Substitutions in an antibody Fv against a Nocardia EndoU domain protein

The target is a bacterial EndoU nuclease domain-containing protein from Nocardia, and the sequence used here may be one domain of it.

Target sequence: MTQGSEDYILGKHIKDAANYDASKGTWPDGTTGEDLDDLAEAAENSPARGPNKDGNFEREIDAGKTIGSVPEQLGGHVTTRYKVVTDRFGGVITMYPIP

The binder is an antibody Fv, with residues numbered sequentially along VH and along VL. All structures and binding outcomes below are computed predictions, and none comes from an assay.

Starting design: VH: EVQLVESGGGLVQPGGSLRLSCAASGFTDGISVTHWVRQAPGKGLEWVARIMDVPSVTRYADSVKGRFTISADTSKNTAYLQMNSLRAEDTAVYYCSRWELDVGSYRIVWGQGTLVTVSS VL: DIQMTQSPSSLSASVGDRVTITCRASQDIYNYLAWYQQKPGKAPKLLIYSASTLQSGVPSRFSGSRSGTDFTLTISSLQPEDFATYYCQQYHYSPYTFGQGTKVEIK

Predicted starting complex, target first:
Amino acid sequence: MTQGSEDYILGKHIKDAANYDASKGTWPDGTTGEDLDDLAEAAENSPARGPNKDGNFEREIDAGKTIGSVPEQLGGHVTTRYKVVTDRFGGVITMYPIP
Amino acid sequence: EVQLVESGGGLVQPGGSLRLSCAASGFTDGISVTHWVRQAPGKGLEWVARIMDVPSVTRYADSVKGRFTISADTSKNTAYLQMNSLRAEDTAVYYCSRWELDVGSYRIVWGQGTLVTVSS
Amino acid sequence: DIQMTQSPSSLSASVGDRVTITCRASQDIYNYLAWYQQKPGKAPKLLIYSASTLQSGVPSRFSGSRSGTDFTLTISSLQPEDFATYYCQQYHYSPYTFGQGTKVEIK
């Protein structure tokens, strides 16, 4: 995962971050870049869907343990599932918890 | 109350094997990462390995890669370090540390350590 | 690998002194830095994580700060129980390297 992708993900999906996006799922406050790398690596074994409207590929995985929370508009509940979005070369663009 | 207890240390000859255990209790359900860190006599701290328990993803220090294997049994809340092809420079107190991350909290706990001595 | 250069290696101080220990990372580690205290024969004790967040139960005389890749642990008024060895650790990427340690001794 590139440093730019990591910065984007942490800035959008950690609740206290400056660019936090409440319309998307939220990672735990202590989540690091290497934690996200590990979760992205685990998702490589899940089938990709795509390309989407942006030309990217999406993988959904169930970790089987709580990994974050769903968007507040969906109740903000904890979830075991997350999504990883990659380009056509497999570069990670973003990732976040999902219902 | 949260607790980590290491076990399995002892005296072993070069080329031998040991398995260390790190039993956890009192932790909540969530993403957790267990680390092994070692300290040779009179020396500083050296990170050895980590495992994210679910999904299972492992990372190793170069000095142990290929010889040590970290694993976890989530049903027993226990992590393991299988140490093979042991060398004199592996002599150390081995600590486990567990990082449990959930929404709005952050927890890091260390065990008491277990001594591994590799000597002829 | 990310190297952590910790200084000083040792220092002598009196009760009540202000003590400053520094770590420099060889590359950007953001706020992914922890400070530990270790006494002989005991496991490391977490003092500070995320560069500046004080662990629950740790006295307020301990503080941490960051300027770029330079990190500082400060003890504002040294107490008898603070004589120990202190380590920094980066946890941005593996290997999760430690500084070599700073031994704080009674003068």
């Amino acid at each position: 995962m590139t440093q730019g992708s990591e910065d984007y993900i942490l800035g959008k999906h950690i609740k206290d971050a400056a660019n936090y996006d409440a319309s998307k799922g939220t990672w735990p406050d202590g989540t690091t870049g290497e934690d996200l790398d590990d979760l992205a690596e685990a998702a490589e074994n899940s089938p990709a869907r795509g390309p989407n409207k942006d030309g990217n590929f999406e993988r959904e995985i169930d970790a089987g343990k709580t990994i974050g929370s769903v968007p507040e508009q969906l109740g903000g509940h904890v979830t075991t599932r997350y999504k990883v979005v990659t380009d056509r070369f497999g570069g990670v663009i973003t990732m976040y918890p999902i219902p | 109350e949260v607790q980590l207890v290491e076990s399995g240390g002892g005296l072993v000859q070069p080329g031998g094997s040991l398995r260390l255990s790190c039993a956890a209790s009192g932790f909540t359900d969530g993403i957790s990462v267990t680390h092994w860190v070692r300290q040779a006599p009179g020396k500083g701290l050296e990170w050895v390995a980590r495992i994210m328990d679910v999904p299972s993803v492992t990372r190793y220090a170069d000095s142990v890669k290929g010889r040590f294997t970290i694993s976890a049994d989530t049903s027993k809340n226990t992590a393991y370090l299988q140490m093979n092809s042991l060398r004199a420079e592996d002599t150390a107190v081995y600590y486990c540390s567990r990082w449990e991350l959930d929404v709005g909290s952050y927890r890091i706990v260390w065990g008491q350590g277990t001594l591994v001595t590799v000597s002829s | 690998d990310i190297q952590m250069t910790q200084s000083p290696s040792s220092l002598s101080a009196s009760v009540g002194d202000r003590v400053t220990i520094t770590c420099r990372a060889s590359q950007d580690i953001y706020n992914y830095l922890a400070w530990y205290q270790q006494k002989p024969g005991k496991a490391p004790k977490l003092l500070i994580y995320s560069a500046s967040t004080l662990q629950s139960g740790v006295p307020s005389r301990f503080s941490g700060s960051r300027s770029g890749t330079d990190f500082t642990l400060t003890i504002s008024s040294l107490q008898p129980e603070d004589f120990a060895t202190y380590y920094c650790q980066q946890y941005h990427y593996s290997p999760y390297t430690f500084g070599q340690g700073t031994k704080v001794e009674i003068k």

The site on the target includes an acidic helical stretch (E34, D35, D37, D38, E41) with L39 and A42 set among its charges. It also takes in loops at P28 to T32 and A63 to S69, the second carrying K65. Each trial is compared with the parent sequence, meaning the best design up to that point.

Trial 1 makes VH P55G in CDR-H2, where the proline rests against target L39 and A42. Under P55G, predicted binding is far better, and the variant becomes the parent sequence. The glycine only grazes A42, while VH I31 and V54 take over the packing on L39, and VH R59 loses its salt bridge to target E41. Removing the rigid ring probably lets the loop settle with its neighbouring side chains against the helix.

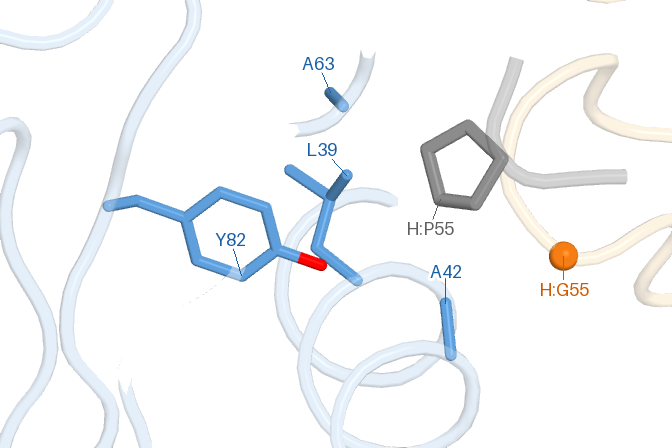
VH P55G near target L39, A42, A63 and Y82, with the old side chain gray, the new residue orange and the target's residues blue. The close-ups each come from a single predicted structure, whose polar contacts are dashed; some don't hold up in repeat predictions, and the text doesn't count them.

Trial 2 combines VH V33E in CDR-H1 with VH D102L in CDR-H3. V33 lightly touches target D35, and D102 brushes target P28 and T66. Of the two designs, the parent sequence is predicted to be the better binder by far. The variant has no reliable modelled pose, so its contacts cannot be read. A glutamate beside D35 would plausibly be repelled, though this trial cannot separate the substitutions.

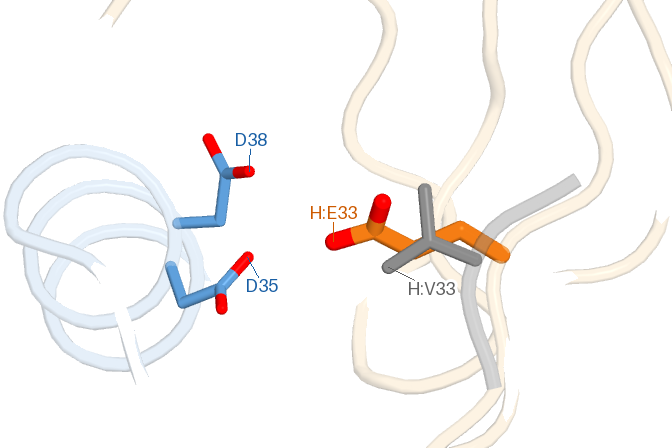
VH V33E with target D35 and D38.

Trial 3 changes the binder by VH G55Y, replacing the glycine that skims target A42. What follows for predicted binding is impairment. The tyrosine packs on target L39, A42, I61 and A63, but VH I31 and V54 lose their hold on L39. The ring seems to displace the packing that glycine allows, so more contact at one position need not make a better interface.

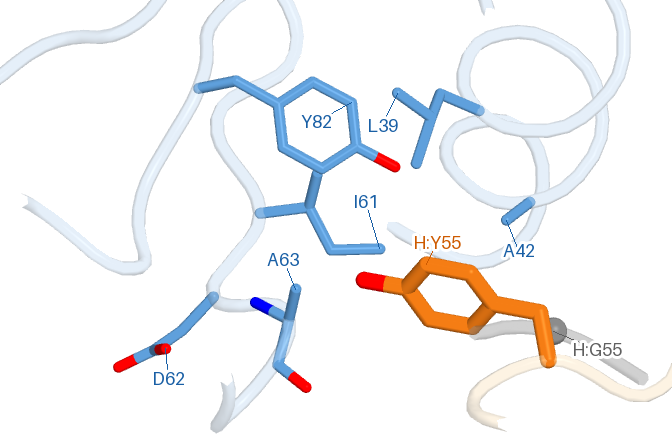
VH G55Y with target L39, A42, I61, D62, A63 and Y82.

Trial 4 pairs VH V33L, at the edge of target D35, with VH V54I, where the valine packs on target L39 and A63. The pair is computed to enhance affinity, and both substitutions are carried forward. Each new residue keeps the contacts of the old one. VH D29 gains a hydrogen bond to target T66, while VH I31 leaves L39 and VH L101 leaves target T31 and D35. Isoleucine may fill the hydrophobic patch a little better, but neither substitution is tested alone.

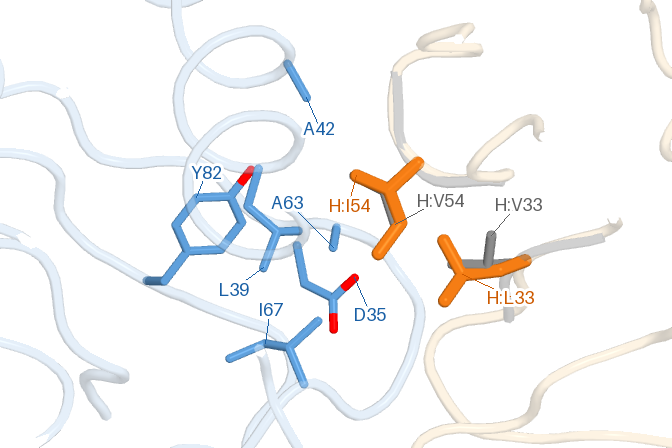
VH V54I and V33L with target D35, L39, A42, A63, I67 and Y82.

Trial 5 makes VH R50T in CDR-H2 and VL S50L in CDR-L2. The arginine forms salt bridges with target D35 and D38 and hydrogen bonds to the backbone of target E34, while the serine has no lasting contact. Together they greatly weaken predicted binding, and no dependable pose emerges. Losing the arginine is the likelier cause, since a short, neutral threonine cannot replace its reach or charge, but S50L may contribute.

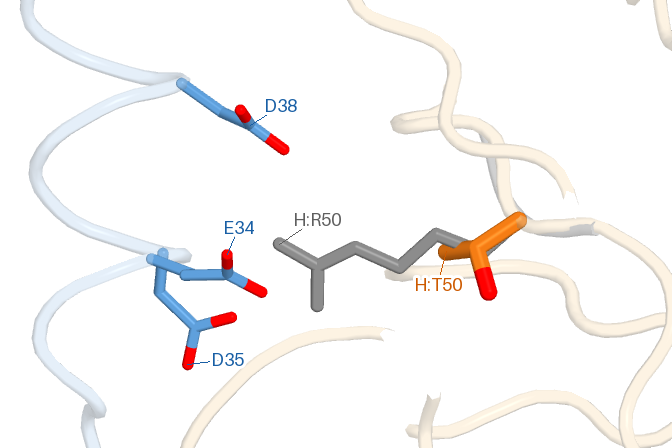
VH R50T with target E34, D35 and D38, the variant superposed on the parent's pose.

Trial 6 makes VH V57I in CDR-H2, where the valine lies against target D38 and E41. Under V57I, predicted binding is essentially unaffected, and the parent sequence stays. The isoleucine keeps those contacts and reaches target A42, and VH L101 regains target T31. There appears to be room for the extra carbon, with little to gain from it alone.

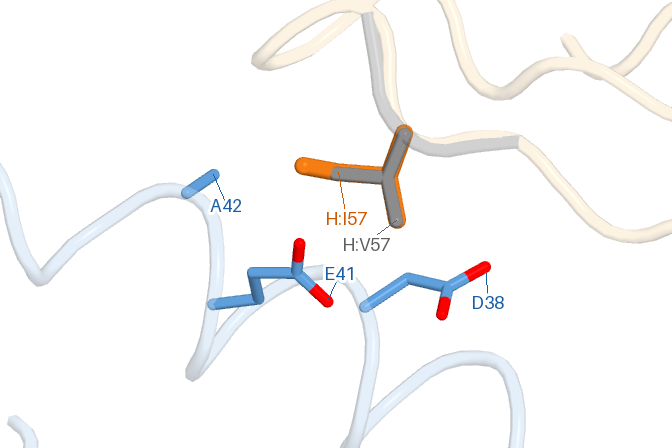
VH V57I with target D38, E41 and A42.

Trial 7 makes VH L101F in CDR-H3, where the leucine packs on target P28. Between the parent sequence and this variant, the prediction strongly favors the parent. The phenylalanine touches target T31 and D35 as well as P28, while VH V103 comes away from target V78. A large, rigid ring may disturb the seating of CDR-H3, and it is a poor partner for the carboxylate of D35.

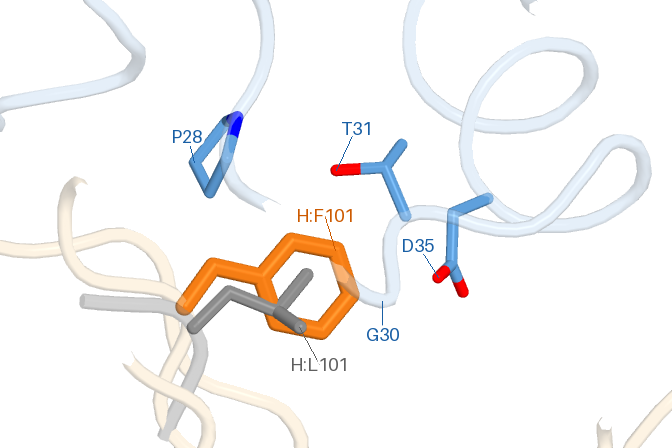
VH L101F with target P28, G30, T31 and D35.

Trial 8 changes the binder by VL Y32Q in CDR-L1 and VL Y96A in CDR-L3. Y32 packs on target T31 and T32 and hydrogen bonds to the T31 backbone, while Y96 both packs on and hydrogen bonds to target E34. The computed result is a large impairment. The glutamine keeps the backbone bond and the T32 contact, but the alanine has no steady contact with the target. A restored salt bridge from VH R59 to target E41 does not compensate. Y96A removes more and is the stronger suspect.

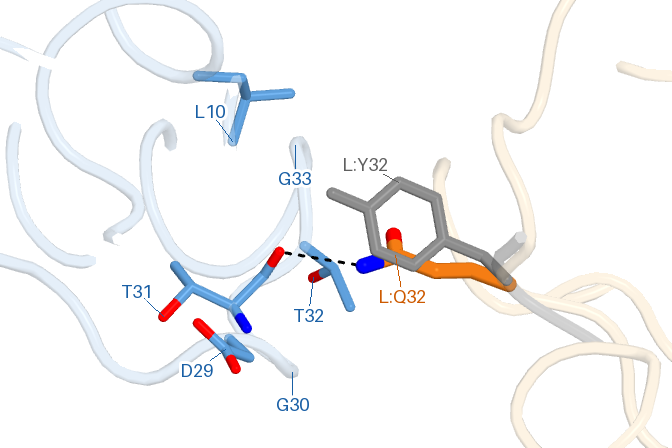
VL Y32Q with target L10 and D29 to G33.

Trial 9 brings together VH V57I, VH D102L and VL Y93K. V57 packs on target D38 and E41, D102 just touches target P28, and Y93, in CDR-L3, packs on target E34. The set is predicted to enhance affinity, and all three enter the parent sequence. I57 adds target A42, while L102 and K93 keep their predecessors' contacts. VH S32 gains a hydrogen bond to target K65, and VL Y30 loses one to target D7.

Since V57I alone is neutral, the gain probably involves the other two. Removing an acid and adding a base should suit this acidic surface, although K93 forms no salt bridge here. That D102L is accepted also points to V33E as the problem in trial 2.

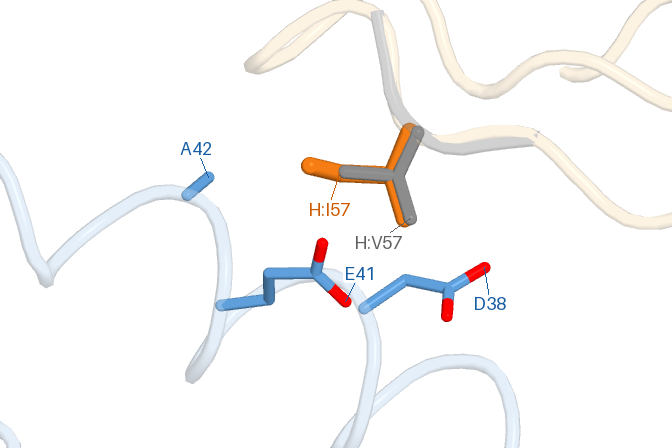
VH V57I with target D38, E41 and A42.

Trial 10 makes VL Y96A alone, removing the tyrosine that hydrogen bonds to target E34. This greatly weakens predicted binding. The alanine makes no stable contact and the pose shifts: VL K93 leaves E34, and VH G30 and S32 lose their hydrogen bonds to target K65. The tyrosine likely helps position the whole Fv, and its loss could be enough to explain trial 8.

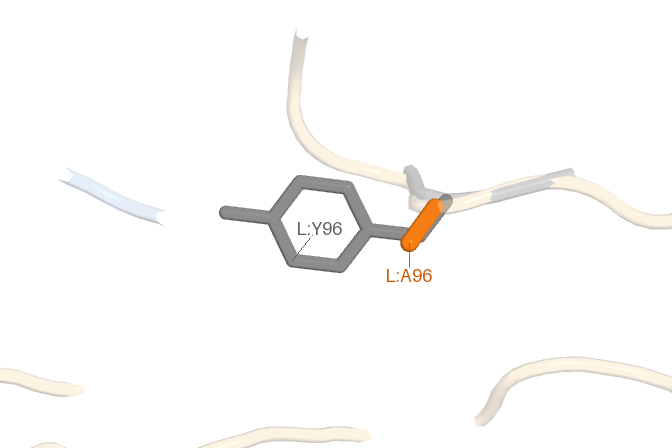
The VL Y96A position, with the parent superposed on the variant's pose and no target residue near enough to draw.

Trial 11 combines VH G55Y, next to target A42, with VH I57T, where the isoleucine packs on target D38, E41 and A42. Under these substitutions, predicted binding is far worse. The tyrosine packs on target L39, A42 and A63 and hydrogen bonds to target Y82. The threonine hydrogen bonds to D38 but gives up E41 and A42, and VH G30 and S32 release target K65. As in trial 3, bulk at position 55 seems to come at the expense of other contacts, and I57T may add to the loss.

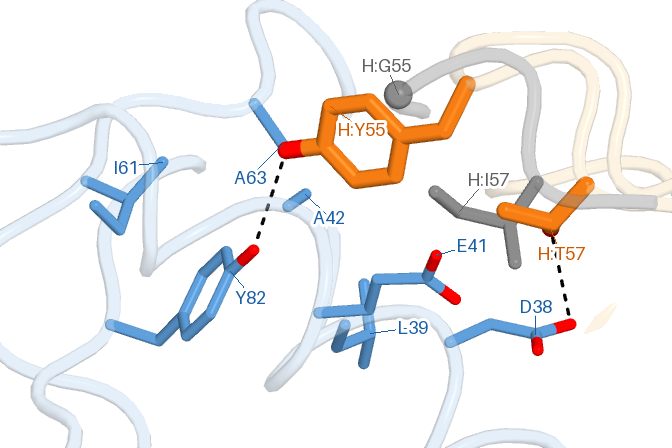
VH G55Y and I57T with target D38, L39, E41, A42, I61, A63 and Y82.

Trial 12 makes VH T34D in CDR-H1 and VL Q55E in CDR-L2, at positions with no steady target contact. The parent sequence is predicted to be much the better binder. Neither new residue engages the target, yet the pose moves, and hydrogen bonds from VH D29 to target T66 and from VH S32 to target K65 disappear. Direct contacts do not explain this. The added negative charge or a disturbed CDR-H1 might.

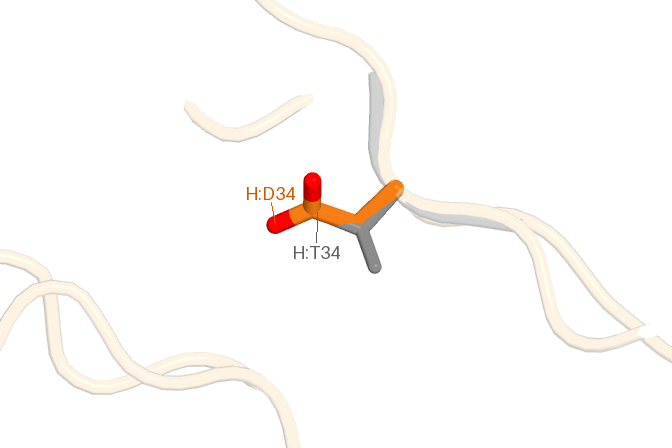
The VH T34D position, with the parent superposed on the variant's pose and no target residue near enough to draw.

Trial 13 changes the binder by VH G30H and VH I54W. The backbone of G30 hydrogen bonds to target K65, and I54 packs on target L39 and A63. What follows is a large impairment in modelled binding. The histidine packs on target T66 in place of the K65 bond, and the tryptophan adds target A42 and I61. VH D29 swaps its hydrogen bonds to T66 for one between backbones, and VH S32 lets go of K65. Either bulky residue could be forcing CDR-H1 to rearrange.

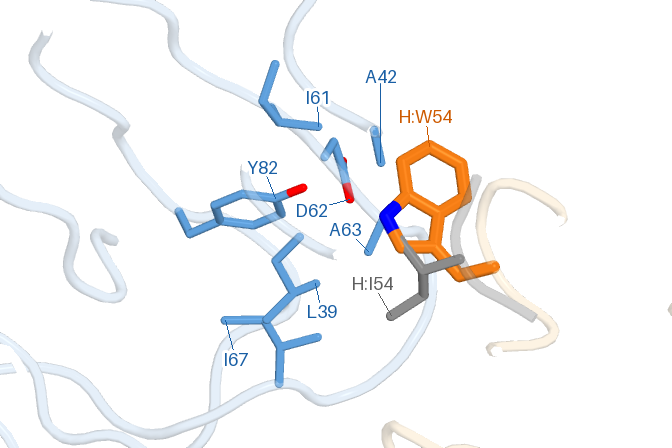
VH I54W with target L39, A42, I61, D62, A63, I67 and Y82.

Trial 14 pairs VH W99F in CDR-H3 with VL Q55E, and neither original residue holds a contact with the target. The variant is computed to reduce affinity. The new residues also stay clear, but VH S32, VH I57 and VL K93 lose contacts with target K65, A42 and E34, respectively. The effect appears indirect. Q55E is shared with trial 12, which makes it a suspect without isolating it.

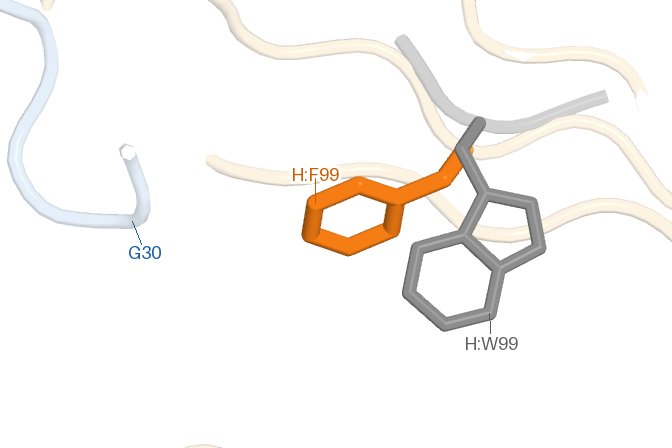
VH W99F with target G30.

Trial 15 makes VH S105T in CDR-H3 and VL H92D in CDR-L3. The serine has no regular contact, and the histidine only brushes target Q3 and E34. The pair leaves predicted binding about unchanged and is not kept. T105 stays clear of the target and D92 grazes E34. VL K93 gains a salt bridge to target E6 and VL Y30 a hydrogen bond to Q3, while VH S32 loses target K65. These shifts may offset one another, and they show that an added acid is sometimes tolerated.

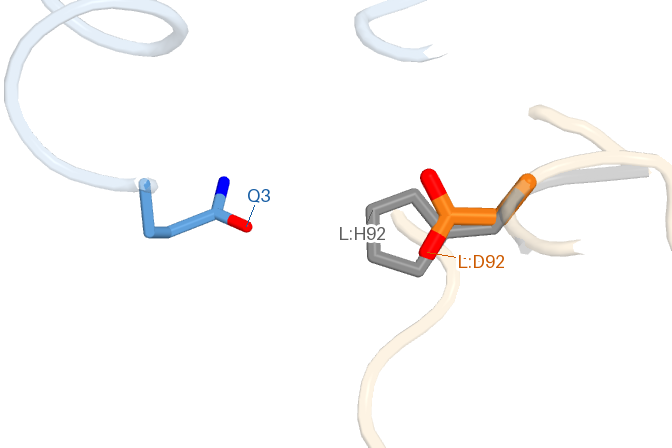
VL H92D with target Q3.

Trial 16 combines VH S32N, replacing the CDR-H1 serine that hydrogen bonds to target K65, with VH S105T, again away from the target. Under this pair, predicted binding is about the same, and the parent sequence stays. The asparagine only skims K65, and the backbone bond from VH G30 to K65 also goes. These bonds thus seem dispensable, and their loss is unlikely to explain the earlier setbacks by itself.

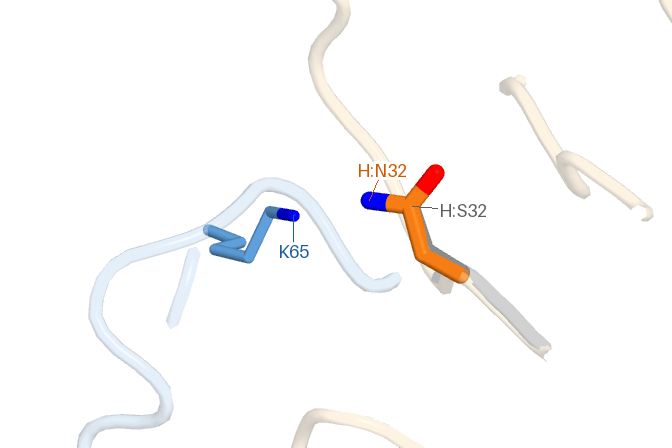
VH S32N with target K65.

The best design overall is the one from trial 9, carrying VH V33L, V54I, P55G, V57I and D102L with VL Y93K. It is predicted to bind far better than the starting design, and its interface is modelled with confidence.

Final design: VH: EVQLVESGGGLVQPGGSLRLSCAASGFTDGISLTHWVRQAPGKGLEWVARIMDIGSITRYADSVKGRFTISADTSKNTAYLQMNSLRAEDTAVYYCSRWELLVGSYRIVWGQGTLVTVSS VL: DIQMTQSPSSLSASVGDRVTITCRASQDIYNYLAWYQQKPGKAPKLLIYSASTLQSGVPSRFSGSRSGTDFTLTISSLQPEDFATYYCQQYHKSPYTFGQGTKVEIK

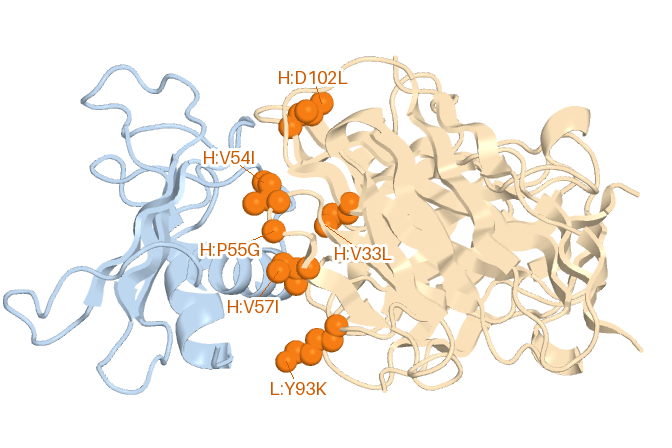
The whole final complex, with the target pale blue, the binder pale orange and side chains that differ from the start as orange spheres.

Against this target, the predictions favor a binder that meets the acidic helix with long basic side chains and hydrogen bond donors. VH R50 pairs with target D35 and D38, VH R59 pairs with target E34 and D38, and the tyrosine at VL 96 hydrogen bonds to E34. Around target L39, A42 and A63, they favor medium-sized hydrophobic residues at VH 52, 54 and 57, with glycine at VH 55. On the target's loops, the final design uses VH D53 for a salt bridge to K65, VH D29 for hydrogen bonds to T66, and VL Y32 and Y91 for packing on T32.

The predictions disfavor proline or tyrosine at VH 55, phenylalanine at VH 101 and alanine at VL 96. On evidence from combined substitutions only, they also argue against removing VH R50, adding bulky rings at VH 30 and 54, and placing acids at VH 33, VH 34 or VL 55.